Target, a PTS EIIA type-2 domain-containing protein from bacteria: MRLKSFKGGYMIKLSRFIEDDLISFDLKEQTKEGIIKELVDLAANSEMVKNKEELLKAVLEREKLVTTGVGYNVAFPHAKTKSVRGVVIAFGRKNEGVDFEAMDRKPVHLFFLIAAPEDAIGAHLNVMAKLSFLMKNEKNRNKLLKAKYKEDLIEVLDSDE
Binder, a 94-residue minibinder, as it stands at the start: MSEEKLKKLVEKAEKEVKKALKEVVKKAEPILKKTSISAKRKSEGIYELILKIGGKKRIIEIKIDESLSPDTIINVLADYMIDELKKALEEEEE

Here is the predicted structure of the unmutated complex.
């Protein structure tokens, strides 16, 4: 089968959104809501976040409607919200895994929190699509499960596989 | 994506969104009972989401990368459905 890509959809370099203070390789919380709060705390290190409490509320509200635990031990908690002035991406790893009520009923270890302004039509969907494409690749997931440094994450995010 | 696979993903997303909204917004139940959602493919990656809400028809064009996992596609569909259903609920209050 010949592979066709959306050049416009996957030309964004996600590593441009990642800084050290938006990354945790050792999330501490033991519950789904706790993990989301911890990820929002990470995201709030970005100057793009105007209101951390509003962001937390928006992500929790979205997550309650349909889980973002999409399989492969990965989740994409996300929201469109007025509490950010631009796209924010935070990464977290829960080494022990957590029950995130994922659709495949397996624990989740890898988290990408995505926040986008309400007027950035489709921005969060484009980011989620690219990240999900990257996470479908087992080699990329394994690299993130063993990652120790930001550079390990950037290598995966800049991958075209 | 085959029309059969698309239909199953749309049905799954609709079921999850309706279940969740009924639990959170009690007054949503009457309009959700009169809601049906379907989709059809227009071209590669371009779909029409067709929502019949309370007897009124809404058609929106959406983008779905067909190579994504089923559960990611369900999330994409759910985001669109949530947006349209919230708009409809706000219109009923006015």
């Amino acid at each position: 089968m010949r592979l066709k890509s959306f050049k416009g959809g996957y030309m964004i370099k996600l590593s441009r959104f990642i800084e050290d203070d938006l990354i945790s390789f050792d999330l501490k919380e033991q519950t789904k809501e706790g993990i989301i709060k911890e990820l929002v705390d990470l995201a709030a290190n970005s100057e793009m976040v105007k209101n951390k409490e509003e962001l937390l509320k928006a992500v929790l509200e979205r997550e309650k409607l349909v889980t973002t635990g999409v399989g492969y031990n990965v989740a994409f908690p996300h929201a469109k919200t007025k509490s950010v002035r631009g796209v924010v991406i935070a990464f977290g790893r829960k080494n022990e895994g957590v029950d995130f009520e994922a659709m495949d009923r397996k624990p989740v270890h890898l988290f990408f929190l995505i926040a986008a302004p309400e007027d950035a039509i489709g921005a969060h969907l484009n980011v989620m699509a690219k990240l999900s494409f990257l996470m479908k690749n087992e080699k990329n997931r394994n690299k993130l499960l063993k990652a120790k440094y930001k550079e390990d994450l950037i290598e995966v995010l800049d991958s075209d596989e | 994506m085959s029309e059969e696979k698309l239909k199953k993903l749309v049905e799954k997303a609709e079921k999850e969104v309706k279940k969740a909204l009924k639990e959170v917004v009690k007054k949503a139940e009457p309009i959700l009972k009169k809601t049906s959602i379907s989709a059809k493919r227009k071209s590669e990656g371009i779909y029409e989401l067709i929502l019949k809400i309370g007897g009124k028809k809404r058609i929106i064009e959406i983008k779905i990368d067909e190579s994504l996992s089923p559960d990611t596609i369900i999330n994409v569909l759910a985001d669109y459905m949530i947006d349209e259903l919230k708009k409809a609920l706000e219109e009923e209050e006015e």

The binder meets a target surface that mixes greasy and polar ground. Leu65, Val66, Val70, Met103, Leu125, Met128, Ala129 and Phe133 supply the greasy part. Around them lie the positively charged Arg62, Lys64, Lys80 and Lys136, and the polar Thr67, Thr68, Tyr72, His78, His124 and Ser132.

Most of the binder's contacts come from its third helix, residues 71 to 83, helped by Ala20 on the first helix and a loop at residues 67 to 69. Nothing here has been tested in a laboratory: the structures are computed, and each effect is called from how a structure prediction model scores the interface. The starting design serves as the first current lead.

## Glu44Leu + Leu68Arg

Carrying Glu44Leu + Leu68Arg, the binder is predicted to form a far weaker interaction with the target than the current lead does, so the lead stays. In the lead, binder Leu68 sits in the loop against target Ala129 and Phe133, while Glu44, also in a loop, has no steady contact. The model finds no reliable arrangement for the variant, so no new contacts can be read. A charged arginine probably suits that greasy spot poorly, but the two mutations are not separated.

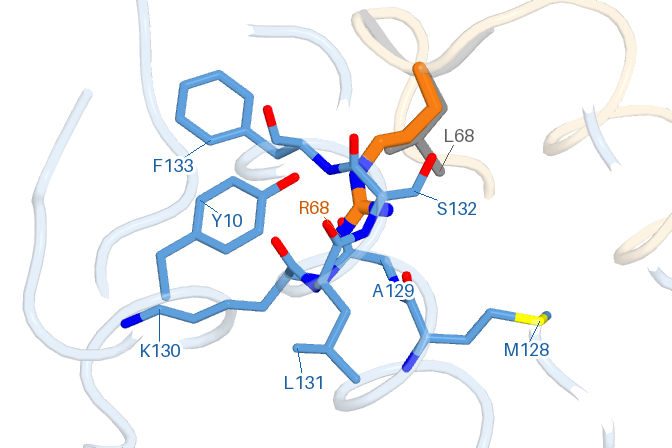
Close-up of Leu68Arg laid onto the earlier design's pose, with the old side chain gray, the new one orange and target residues including Ala129, Ser132 and Phe133 blue. In every panel, a dashed line is a polar contact in that particular model; the text goes by what most predictions agree on, which may be fewer bonds.

## Val76Thr + Ile82Lys

Once Val76Thr + Ile82Lys is considered, binding to the target is expected to drop sharply relative to the current lead, which is kept. Both residues lie on the binder's third helix, where Val76 packs against target Leu125 and Ile82 against target Leu65. With the mutations, no dependable pose emerges. Both replacements are more polar than the residues they replace, which plausibly costs greasy contact; which one matters more is unknown.

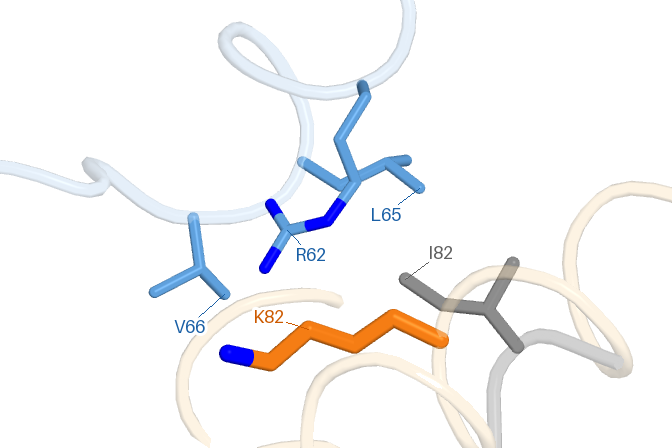
Close-up of Ile82Lys, with target residues Arg62, Leu65 and Val66.

## Glu44Leu + Ser69Lys

Against the target, the Glu44Leu + Ser69Lys form is predicted to perform far worse than the current lead, which remains in place. Binder Ser69, a small loop residue, rests against target Tyr72; Glu44 again has no steady contact. The predicted complex is too uncertain to show what Lys69 does. Lysine's greater bulk and charge may not fit here, though Glu44Leu could equally contribute.

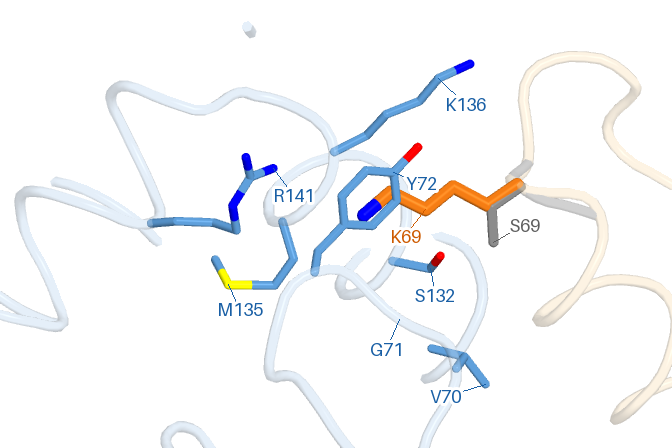
Close-up of Ser69Lys laid onto the earlier design's pose, with target residues including Tyr72, Ser132 and Lys136.

## Asn75His + Tyr80Met

If Asn75His + Tyr80Met is engineered into this binder, the target is expected to find it a much looser partner than the current lead, which carries on unchanged. On the third helix, binder Asn75 hydrogen-bonds to target Arg62 and to the backbone of target Thr67, and packs against Thr68. Tyr80 lies against target Leu125. No trustworthy pose is predicted for the pair. Losing asparagine's hydrogen bonds is a likely cost, but the part played by Met80 cannot be told apart.

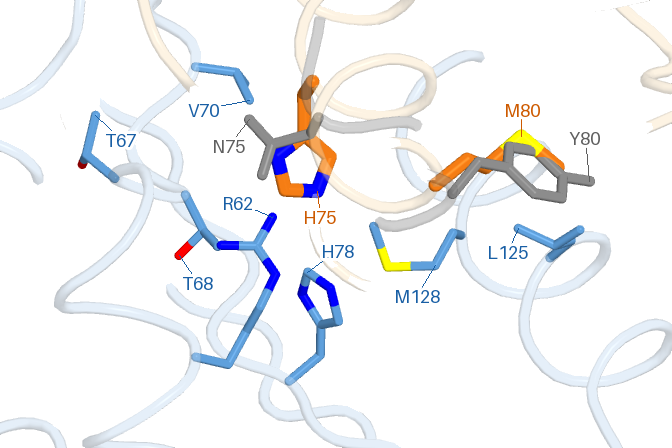
Close-up of Asn75His and Tyr80Met, with target residues including Arg62, Thr67, Thr68 and Leu125.

## Tyr80Phe

Flagging Tyr80Phe: probably looser than the current lead, which therefore stands. This mutation removes only the hydroxyl group of binder Tyr80 and keeps its aromatic ring. Phe80 packs against target Leu125 just as the tyrosine does, and the hydroxyl has no recorded partner on the target. The contacts therefore do not explain the predicted loss.

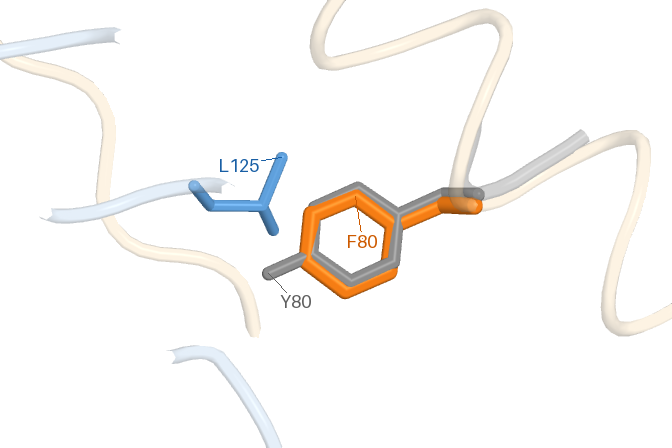
Close-up of Tyr80Phe, with target residue Leu125.

## Thr72Val

Carrying Thr72Val, the binder is predicted to form a far stronger interaction with the target than the current lead does, and it becomes the new lead. Binder Thr72, near the start of the third helix, hydrogen-bonds to target Ser132 and packs against it. Val72 gives up the hydrogen bond, keeps the packing on Ser132 and adds packing on target Val70. The likely reason is that a fully greasy side chain suits Val70 better, enough to outweigh the lost bond.

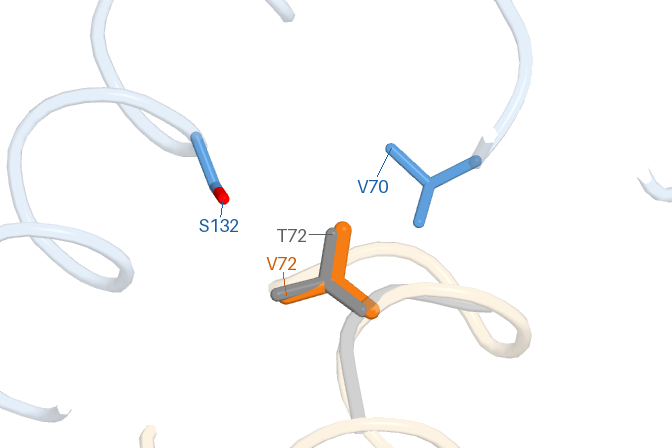
Close-up of Thr72Val, with target residues Val70 and Ser132.

## Ala20Val + Ala78Ser

Once Ala20Val + Ala78Ser is considered, binding to the target is expected to fall far below that of the current lead, so the Thr72Val design is retained. Binder Ala20, on the first helix, packs against target Leu65, and Ala78, on the third, against target Val66. Both replacements keep those contacts, but binder Ile74 loses its packing on target Met103. That loss may reflect a small shift in the fit; it hardly accounts for so large an effect, and the two mutations remain unseparated.

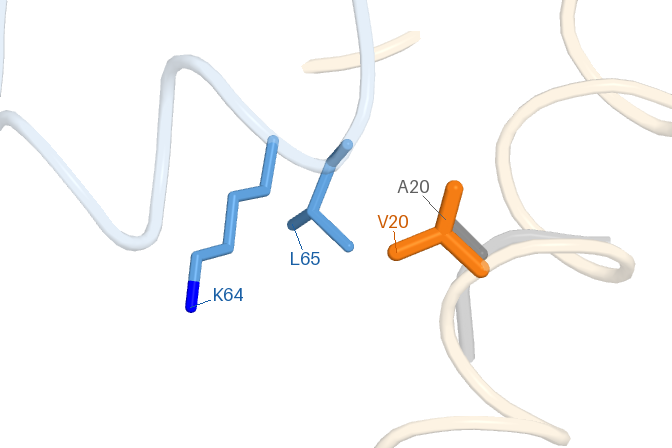
Close-up of Ala20Val, with target residues Lys64 and Leu65.

## Glu23Lys + Val76Ile

Against the target, the Glu23Lys + Val76Ile form is predicted to perform better than the current lead, and it takes over as lead. Binder residue 23, on the first helix, has no steady target contact before or after. At position 76 the isoleucine packs on target Leu125, as the valine did, and binder Leu21 newly packs on target Leu65. Isoleucine's extra bulk probably fills the greasy space by Leu125 a little better, although Glu23Lys cannot be excluded as a contributor.

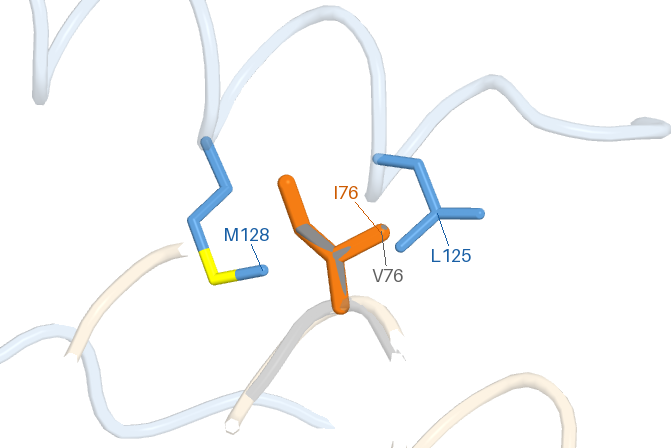
Close-up of Val76Ile, with target residues Leu125 and Met128.

## Ala20Ser + Asp71Gly

If Ala20Ser + Asp71Gly is engineered into this binder, the target is expected to find it a tighter partner than the current lead, and the design is carried forward. The side chain of binder Ser20 hydrogen-bonds to the backbone of target Lys64 and Leu65 while still packing on Leu65. Gly71 keeps only a trace of the contact Asp71 had with target Val70 and Met103. Elsewhere, binder Ser69 gains a hydrogen bond to target Tyr72, while Leu21 loses its packing on Leu65 and Leu68 its packing on Ser132. Serine's new hydrogen bonds are a plausible source of the gain, but the shares of the two mutations are unknown.

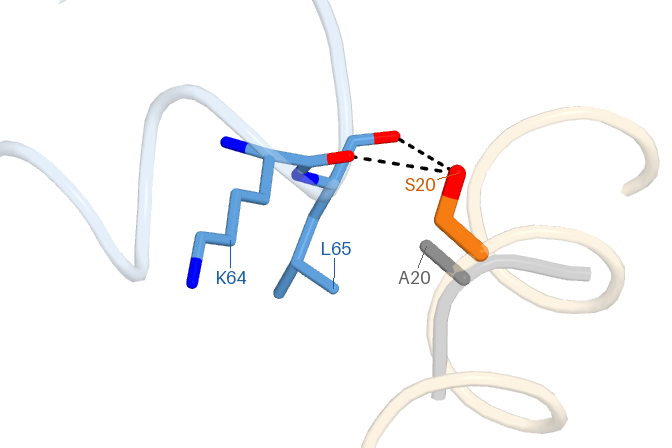
Close-up of Ala20Ser, with target residues Lys64 and Leu65.

## Ser20Asp

Flagging Ser20Asp: probably far looser than the current lead, which keeps Ser20. In the lead, this binder side chain hydrogen-bonds to the backbone of target Lys64 and Leu65. Asp20 still packs on both residues but makes neither hydrogen bond. As this is a single mutation, the predicted loss belongs to it, and a larger, charged side chain is probably a poor replacement for serine here, even with a lysine nearby.

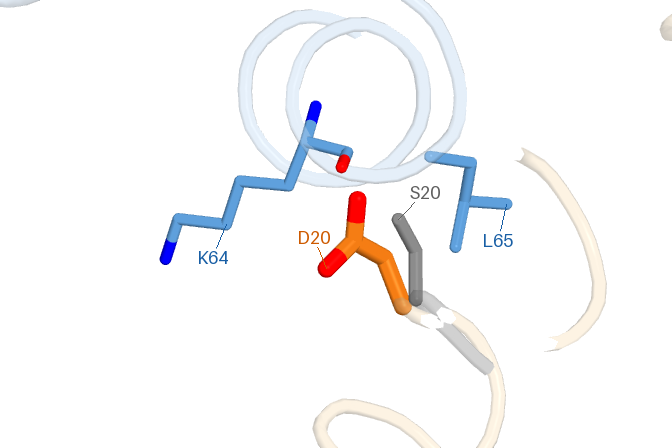
Close-up of Ser20Asp, with target residues Lys64 and Leu65.

## Lys63Pro + Ile64Leu

Carrying Lys63Pro + Ile64Leu, the binder is predicted to form an interaction that about matches that of the current lead, so the lead does not change. Binder Lys63 ends a strand and Ile64 begins the following loop. Neither touches the target steadily, before or after, which probably explains why so little changes.

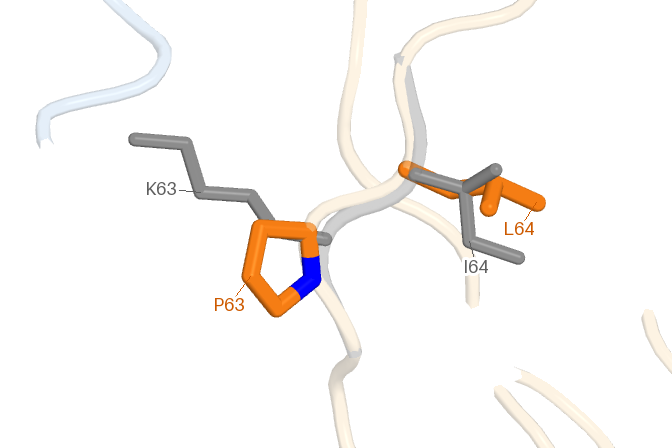
Close-up of Lys63Pro and Ile64Leu, where no target residue is close enough to be drawn.

## Tyr80Phe on the current lead

Once Tyr80Phe is considered in this newer background, binding to the target is expected to stay about level with the current lead, which is kept. Binder residue 80 packs on target Leu125 with either side chain. The aromatic ring is probably what counts in this setting. The same mutation is predicted to weaken the starting design, and the contacts do not show why the two backgrounds differ.

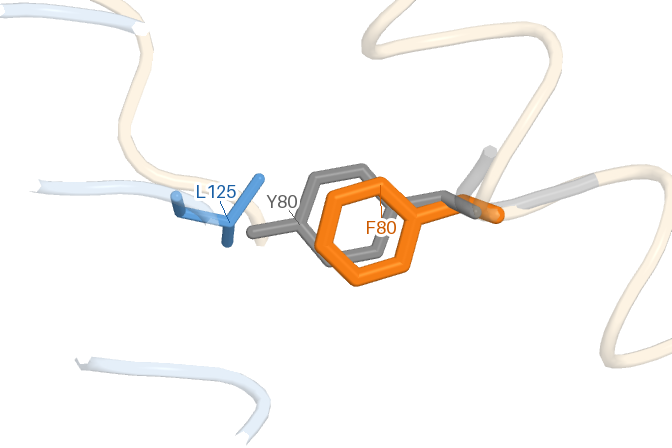
Close-up of Tyr80Phe in the newer background, with target residue Leu125.

## Asp79Tyr

Against the target, the Asp79Tyr form is predicted to perform far worse than the current lead, which stays. Binder Asp79, on the third helix, forms a salt bridge with target Arg62 and hydrogen bonds to target His78 and His124, and packs on His78 and Leu125. Tyr79 packs on His78, His124 and Leu125 but loses the salt bridge and both hydrogen bonds, and binder Ile76 loses its packing on Leu125. The missing negative charge opposite Arg62 is the likeliest reason.

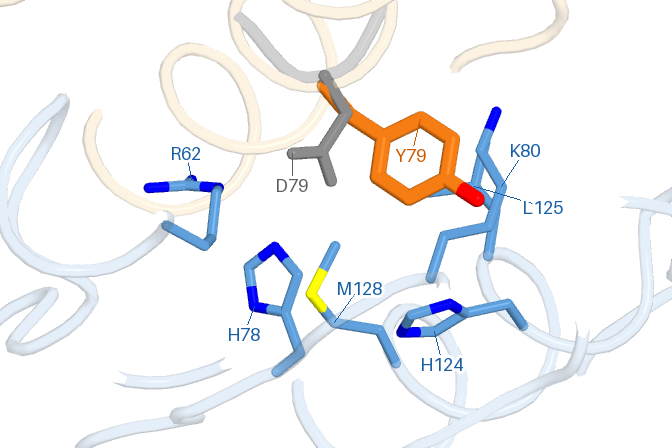
Close-up of Asp79Tyr, with target residues including Arg62, His78, His124 and Leu125.

## Ile76Lys + Ile82Pro

If Ile76Lys + Ile82Pro is engineered into this binder, the target is expected to find it a much looser partner than the current lead, which is retained. Lys76 still packs on target Leu125, but Pro82 keeps only slight contact with target Leu65 and loses Arg62. Binder Ser69 loses its hydrogen bond to target Tyr72, and Val72 its packing on Val70 and Ser132. New packing by binder Ser67 on Phe133, Ile74 on Val66 and Asn75 on Met128 does not make up for this. Proline tends to disrupt helices, which may be part of the cause, but Lys76 may share it.

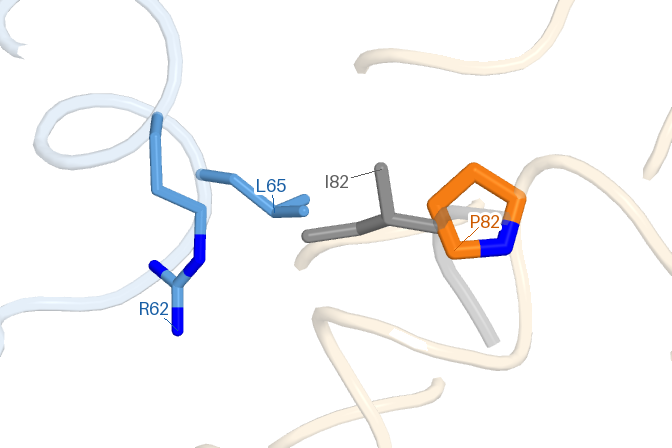
Close-up of Ile82Pro, with target residues Arg62 and Leu65.

## Glu16Ile + Leu68Gln

Flagging Glu16Ile + Leu68Gln: probably indistinguishable from the current lead, which is not replaced. Binder Glu16, on the first helix, only grazes target Leu65 and Val66, whereas Ile16 packs on Val66. At position 68, leucine's packing on target Ala129 and Phe133 gives way to glutamine's hydrogen bonds with Tyr10, Ser132 and the backbone of Ala129. Binder Val24 also gains packing on Leu65. The polar contacts probably offset the greasy ones lost.

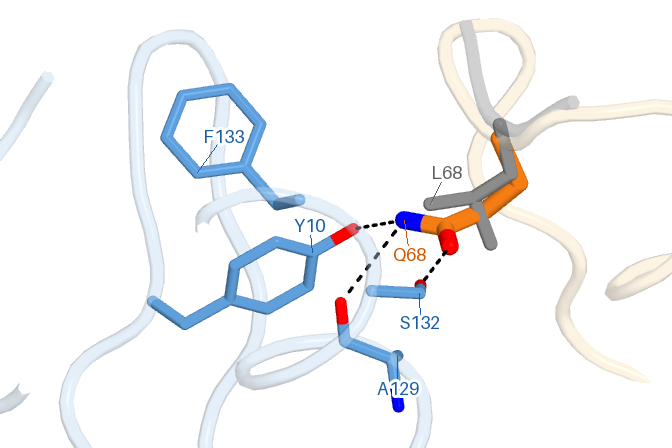
Close-up of Leu68Gln, with target residues Tyr10, Ala129, Ser132 and Phe133.

## Lys63Pro + Leu68Gln

Carrying Lys63Pro + Leu68Gln, the binder is predicted to form an interaction about as strong as that of the current lead, which remains the lead. Pro63, like Lys63, has no steady target contact. Gln68 hydrogen-bonds to target Ser132 and to the backbone of Ala129, replacing leucine's packing on Ala129 and Phe133, while binder Ile82 loses its packing on Arg62. Here too, new hydrogen bonds probably balance lost greasy contact.

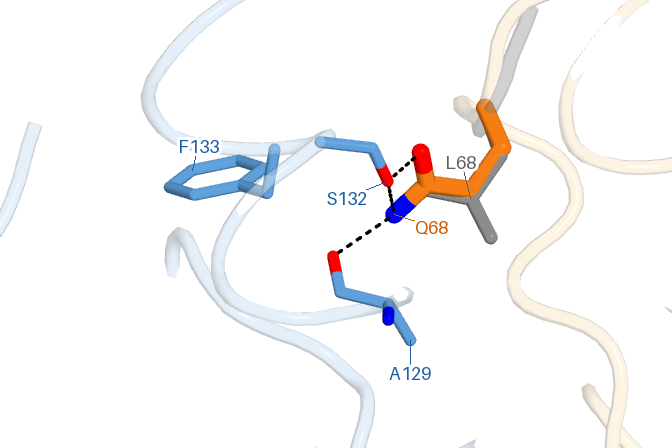
Close-up of Leu68Gln in the Lys63Pro design, with target residues Ala129, Ser132 and Phe133.

## The best design overall

The best design combines Ala20Ser, Glu23Lys, Asp71Gly, Thr72Val and Val76Ile, and is predicted to bind far better than the starting design. Its interface is modelled with confidence, though whether it binds in reality is unknown.

Best design: MSEEKLKKLVEKAEKEVKKSLKKVVKKAEPILKKTSISAKRKSEGIYELILKIGGKKRIIEIKIDESLSPGVIINILADYMIDELKKALEEEEE

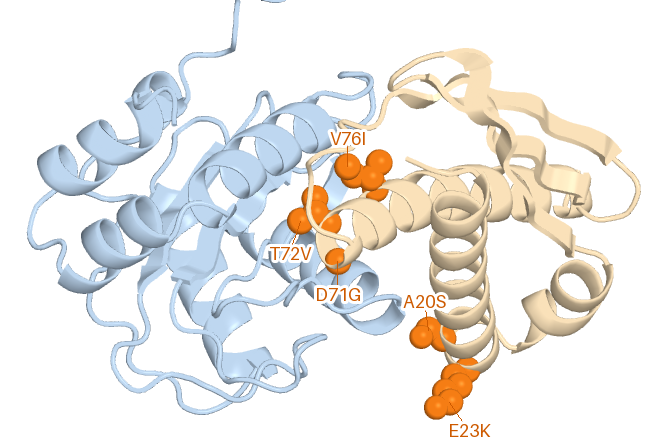
The whole complex, with the target pale blue, the binder pale orange and the side chains that differ from the start shown as orange spheres.

## What this target wants from a binder

The predictions favor a third helix that is greasy where it faces the target's greasy patches and polar at a few exact points. Position 72 wants valine, against Val70 and Ser132. Position 76 appears to want isoleucine against Leu125, and position 82 isoleucine against Leu65; polar or charged replacements at 76, and lysine or proline at 82, appear only in losing pairs. Position 80 favors an aromatic ring, with tyrosine the safer choice.

Position 79 needs aspartate's negative charge for Arg62, with His78 and His124 alongside. Asn75 is worth keeping for its hydrogen bonds to Arg62 and Thr67, and Asp83 for its salt bridge with Lys80, though Asp83 is never varied.

Position 20 favors a small, uncharged side chain, best as serine; aspartate is to be avoided, and valine is doubtful. In the loop, position 68 accepts leucine or glutamine, while arginine there and lysine at 69 are best avoided, with the doubt that each was tried only alongside Glu44Leu. Positions 63 and 64 lie off the interface and look free to vary, at least for the changes tried.